# Minibinder mutants against a DUF1499 domain protein

The target is a DUF1499 domain-containing protein from an unclassified Endozoicomonas.

Target sequence: MSCPDTPNCVSSQATGDQYIAPLVAPESTSKSNTPEIKQTLIDILSRWPRTEVTSNKNNIITAVISSRWMGFKDDLVLVVNNDESVDVRSSSRTGHYDFGVNRERVEELRGDLTR

Starting binder: ESYDSIMEKIMDDPEVKELVKLLKKEKYSPKELEEAFEKMEKIVKKLKKKYPNQKQIQALYGFDKFILSFRKKYKDENIALNDLARKFDKN

All structures and outcomes here are model predictions, not laboratory measurements.

## Around the target's Trp69 and Thr94

The first mutant has arginine in place of the binder's Met11, which packs against target Trp69, and alanine in place of Leu23, which grazes target Met70 and Phe72. It is predicted to bind worse than the starting design, which stays the reference. Arg11 still meets Trp69, while Ala23 loses touch. Either mutation could weaken the hydrophobic cover over this target loop.

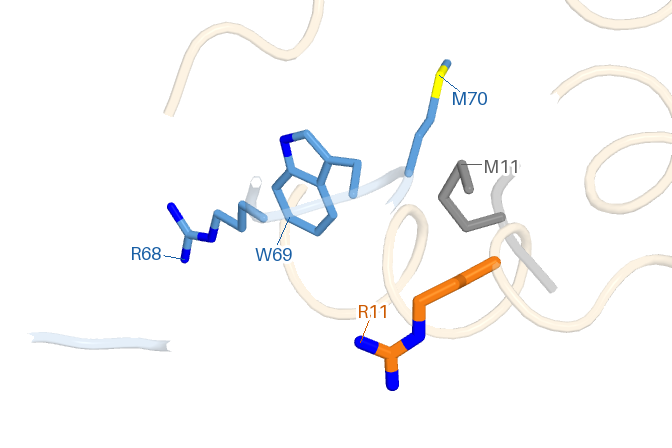
Arginine in place of Met11 near target Arg68, Trp69 and Met70, with the old side chain gray, the new one orange and target residues blue. Throughout, dashed lines are the polar contacts of just the one model drawn; the discussion ignores those that don't recur across predictions.

Next comes glutamine in place of Glu26, a binder loop residue resting on target Thr94. The mutation is computed to be favorable, and this mutant becomes the reference. Gln26 keeps Thr94 and hydrogen-bonds to the target backbone at Gly95, as binder Lys24 now does at Gly71. An amide can donate hydrogen bonds where a carboxylate cannot, which may explain the gain.

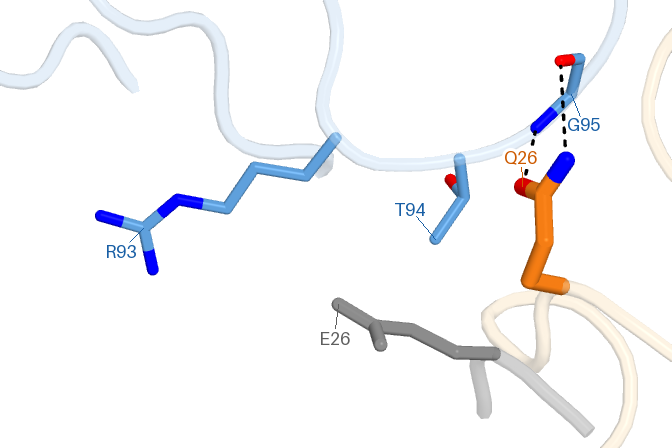
Glutamine in place of Glu26, beside target Thr94 and Gly95.

Glutamate goes in place of both Ile79, which lies against target His96, and Asp89, which hydrogen-bonds to target Ser67 and the backbone from Arg68 to Met70. By the model, this mutant is far less likely to bind. No reliable complex emerges, so either a charge at a packing site or a longer acid at the loop could be responsible.

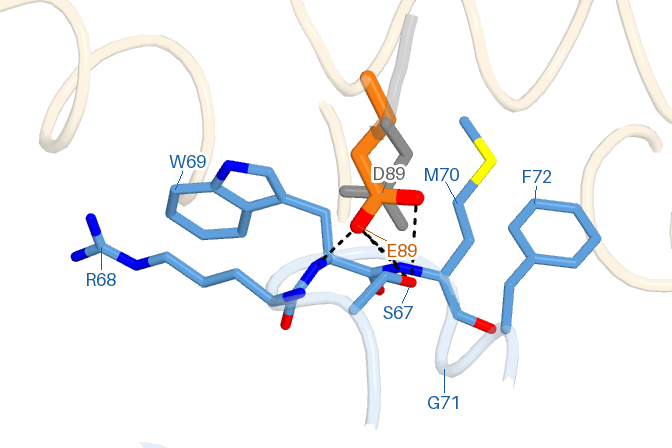
Glutamate in place of Asp89, with target Ser67 through Phe72.

Another mutant carries aspartate in place of Glu8, which leans on target Trp69, and glycine in place of Ala85, which meets target Phe72. Predicted to bind better, it is the new reference. Asp8 forms a salt bridge with target Arg68 and a hydrogen bond to Trp69, while Gly85 only brushes the target. Binder Gln26 now reaches Phe72 and the Met70 backbone, as Lys24 gives up its backbone bonds. The smaller residues may allow a better fit, though their contributions cannot be separated.

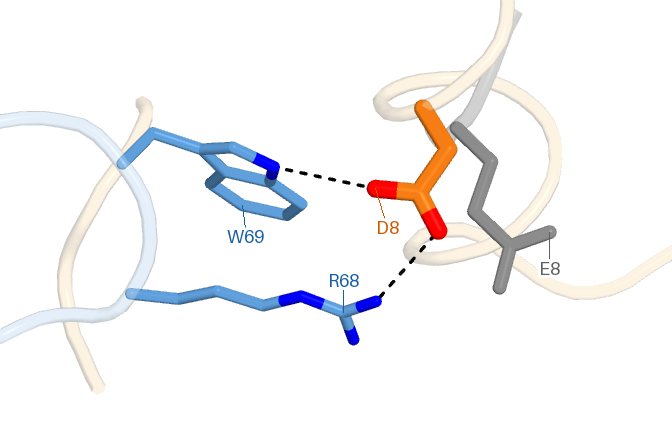
Aspartate in place of Glu8 near target Arg68 and Trp69, with the old binder overlaid on the new pose.

Leucine in place of Met7, a partner of target Trp69, comes with tyrosine in place of Lys90, which contacts target Phe99 and Val101 and pairs with Glu104. The combination is computed to be strongly unfavorable. The model finds no dependable pose, leaving open whether the branched leucine or the bulky, uncharged tyrosine is at fault.

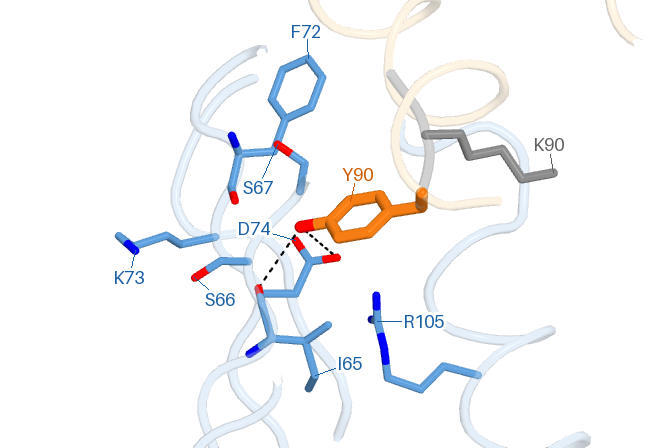
Tyrosine in place of Lys90, with target residues including Ser67, Phe72, Asp74 and Arg105.

## The binder's second helix and the target's Met70

Tyrosine goes in place of Lys24, which rests on target Met70, and asparagine in place of Lys87, which lies against target Phe99. Predicted binding is much worse. Asn87 keeps Phe99, but Tyr24 shifts to target Phe72, and binder Gln26 loses both Phe72 and its bond to Met70. The ring may be displacing the glutamine.

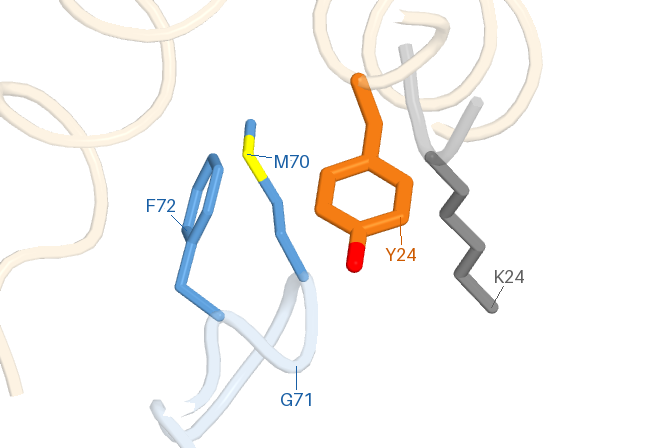
Tyrosine in place of Lys24 near target Met70, Gly71 and Phe72, with the old binder overlaid on the new pose.

The following mutant has only tyrosine in place of Lys24, the neighbor of target Met70. It too is far less likely to bind, by the model. Tyr24 covers target Met70, Gly71 and Phe72 and bonds to the Gly71 backbone, yet Gln26 loses the same contacts. Tyrosine alone is enough for a large setback, despite touching more of the target.

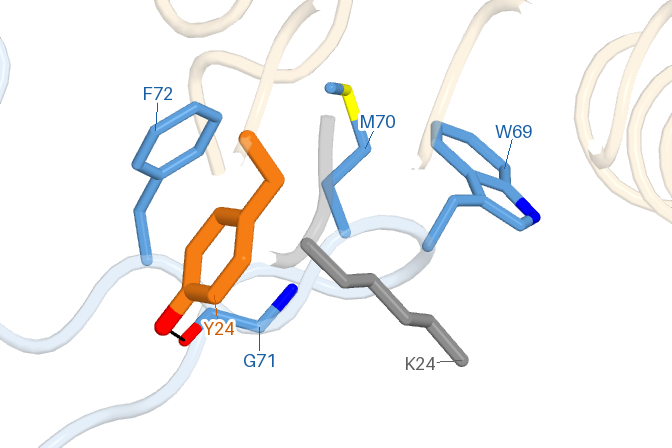
Tyrosine in place of Lys24, beside target Trp69 through Phe72.

Tyrosine in place of Lys24, again at target Met70, is now paired with lysine in place of Leu33, which has no lasting target contact. The pair is computed to be very unfavorable. Tyr24 sits on Met70 and Phe72, Gln26 again lets go, and Lys33 stays clear of the target, offering no evident compensation.

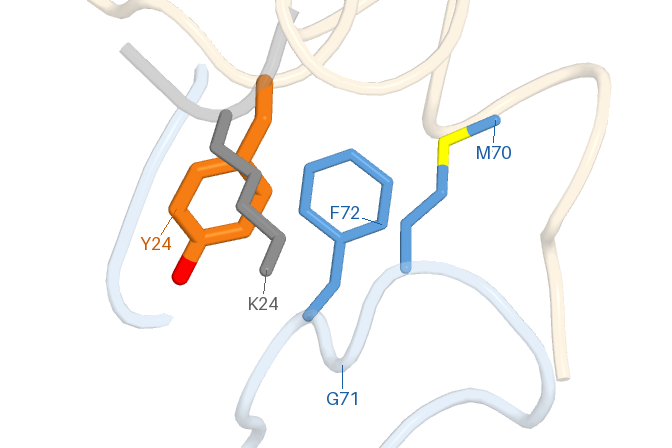
Tyrosine in place of Lys24 near target Met70 and Phe72, with the old binder superposed on the new pose.

Tryptophan in place of Tyr3, which skims target Trp69, accompanies lysine in place of Leu23, now packed against target Met70. This mutant is predicted to bind much worse. Both new residues keep those partners, but Gln26 slips back to target Thr94. A charged residue may suit the greasy methionine poorly, although the tryptophan could also contribute.

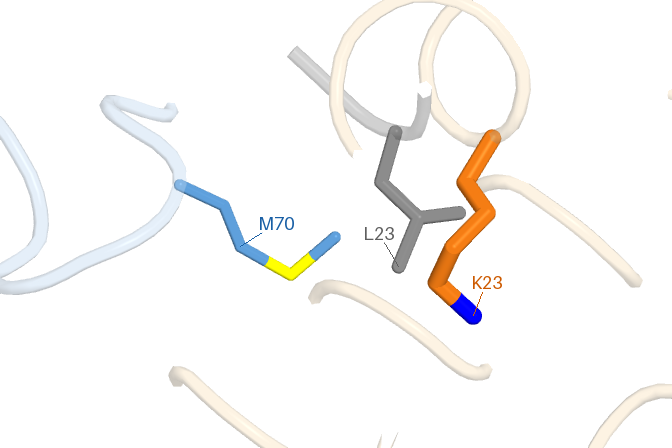
Lysine in place of Leu23, next to target Met70.

## The binder's fifth helix and the target's aromatic residues

Tryptophan goes in place of both Asn82, which touches target Phe72, and Arg86, which lies on target Phe72 and Phe99 and forms a salt bridge with Asp74. By the model, binding becomes much less likely. The rings spread widely, Trp82 reaching target Thr94 and Gly95, and Trp86 reaching Ser67 and Val101. Added packing may not repay the loss of Asp74's charged partner.

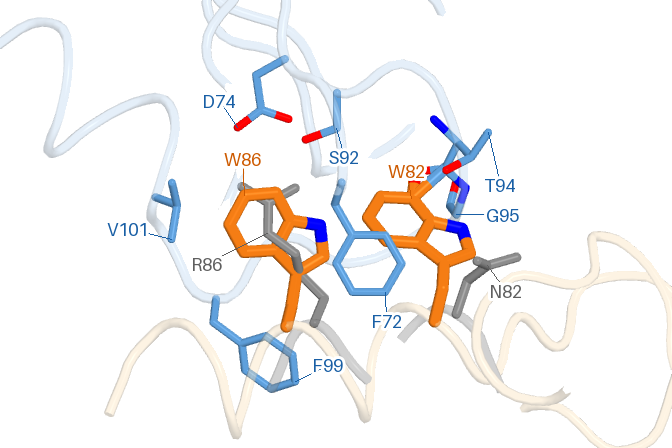
Tryptophans in place of Asn82 and Arg86, with target residues including Phe72, Asp74, Thr94 and Phe99.

Alanine returns in place of Gly85, which brushes target Met70 and Phe72, along with leucine in place of Arg86, the partner of target Asp74. The result is computed to be highly unfavorable, with no trustworthy pose. Earlier designs dock with Ala85, so suspicion falls on the missing arginine, though that mutation is not tested alone.

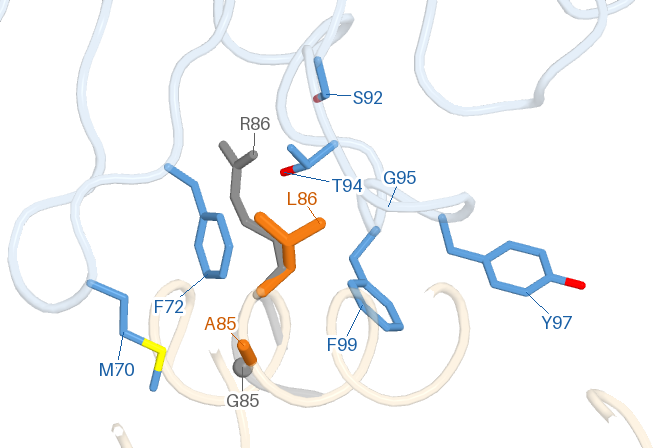
Alanine in place of Gly85 and leucine in place of Arg86, near target Met70, Phe72 and Phe99.

The next mutant has alanine in place of Met7, on target Trp69, and phenylalanine in place of Lys87, on target Phe99. It is predicted to bind far worse. Phe87 keeps Phe99, while Ala7 meets target Arg68 and binder Ile10 takes up Trp69. Losing methionine's long, flexible contact is one plausible cause.

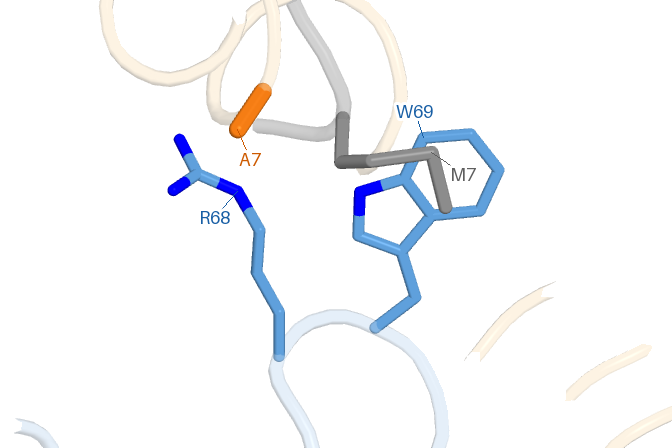
Alanine in place of Met7 near target Arg68 and Trp69, with the old binder overlaid on the new pose.

## Polar positions in and around the interface

Asparagine goes in place of Asp8, which bonds to target Arg68 and Trp69, and glutamate in place of Asp89, which grips the target from Ser67 to Met70. The model makes this mutant far less likely to bind. Glu89 preserves the hydrogen bonds but loses contact with target Phe72, and Asn8 merely rests on Trp69. The missing salt bridge may matter, as may the longer acid.

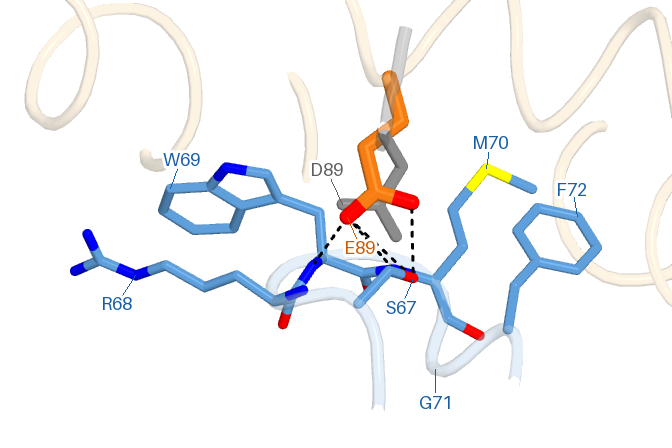
Glutamate in place of Asp89, alongside target Ser67 through Phe72.

Aspartate in place of Asn53 alters a binder loop with no stable target contact at that position. The mutation is computed to be strongly unfavorable. Asp53 also stays off the target, so local contacts do not explain the result. Gln26 again loses Met70 and Phe72, a shift so common among these mutants that it need not reflect a direct clash.

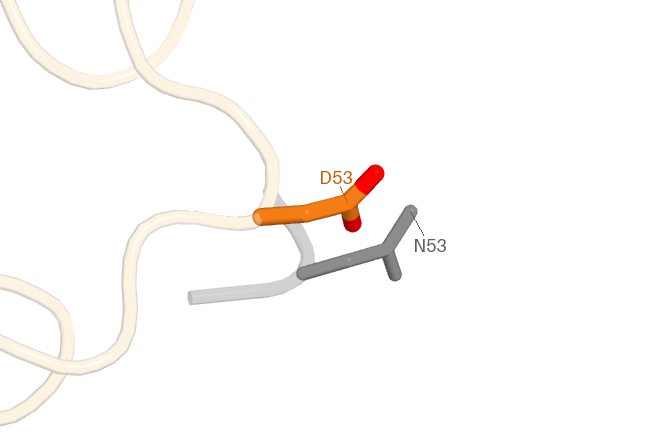
Aspartate in place of Asn53, with the old binder overlaid on the new pose and no target residue near enough to draw.

Serine goes in place of Asp4 and glutamate in place of Asp8, both of which touch target Trp69 and form salt bridges with Arg68. Much worse binding is predicted. Ser4 hydrogen-bonds to Arg68, and Glu8 only packs against Trp69. Leaving Arg68 without either salt bridge is a likely cost.

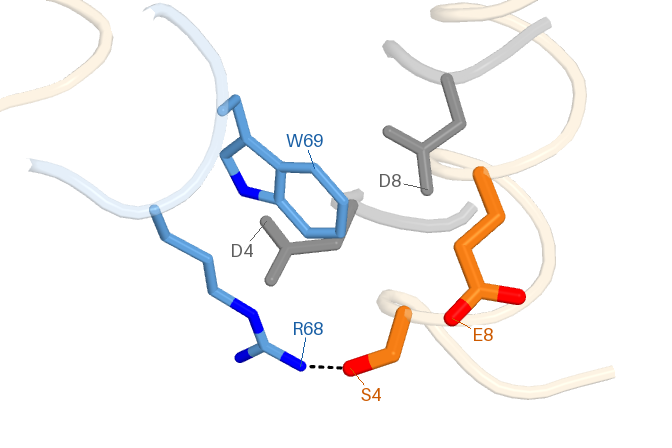
Serine in place of Asp4 and glutamate in place of Asp8 near target Arg68 and Trp69, with the old binder overlaid on the new pose.

Lysine in place of Asp8, the partner of target Arg68, is combined with aspartate in place of Asn82, beside target Phe72. By the model, this mutant is much less likely to bind, and no credible pose is found. Lysine could repel Arg68, and aspartate could be poorly accommodated against the ring.

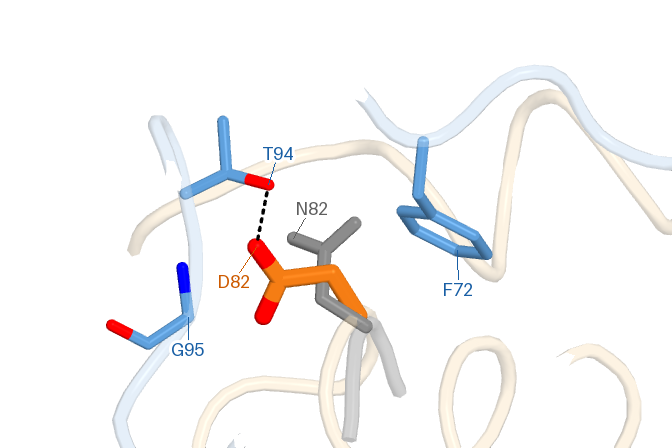
Aspartate in place of Asn82, near target Phe72, Thr94 and Gly95.

Asparagine goes in place of both Asp64, which has no consistent target contact, and Lys87, which lies on target Phe99. The mutant is predicted to bind better and becomes the reference. Asn87 keeps Phe99, and the binder's Phe63, Phe66 and Phe88 now meet target Phe99, Tyr97 and Met70, respectively, although Lys90 loses its polar bonds. Removing the charges may let nonpolar surfaces settle together, but neither mutation is tested alone.

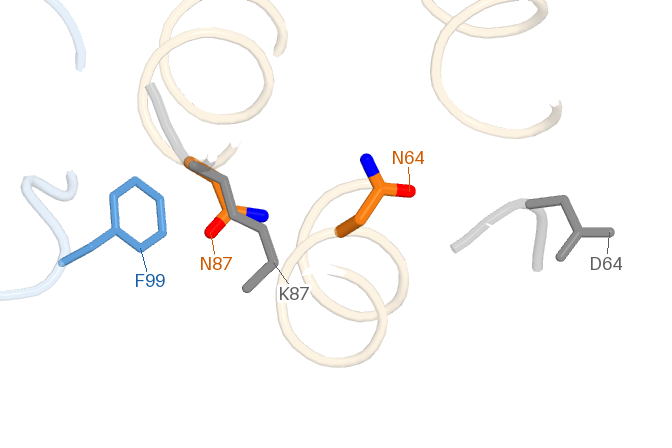
Asparagines in place of Asp64 and Lys87, with target Phe99.

## The complex as a whole

That mutant is the best design overall, predicted to bind far better than the start and with a confidently modelled interface. It carries forward Asp8, Gln26, Asn64, Gly85 and Asn87.

Final binder: ESYDSIMDKIMDDPEVKELVKLLKKQKYSPKELEEAFEKMEKIVKKLKKKYPNQKQIQALYGFNKFILSFRKKYKDENIALNDLGRNFDKN

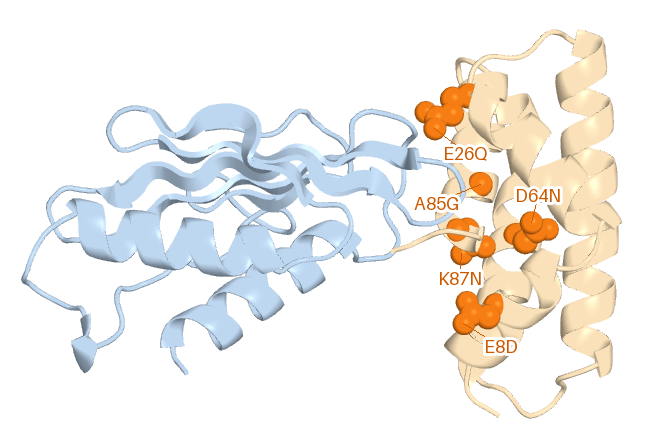
The final complex, with the target pale blue, the binder pale orange and side chains that differ from the start as orange spheres.

The predictions favor nonpolar cover for the target's exposed loops: binder Met7, Met11 and Val20 on Trp69, Leu23 and Phe88 on Met70, and Phe63, Phe66 and Ile67 around Tyr97 and Phe99. Polar anchors complete the interface. Binder Asp8 pairs with target Arg68, and Arg86 with target Asp74. The binder's short acids Asp83 and Asp89 hold the target backbone at His96 to Tyr97 and Arg68 to Met70, respectively. The preferred designs also have neutral amides at binder positions 26 and 87, and glycine at 85.

The clearest things to avoid, by the model, are tyrosine at binder position 24 and aspartate at 53. Mutants that replace Met7, Asp8, Leu23, Arg86 or Asp89 also fare worse, though each carries another mutation. Large aromatic substitutions can add contacts here, but none of the mutants containing them improves predicted binding.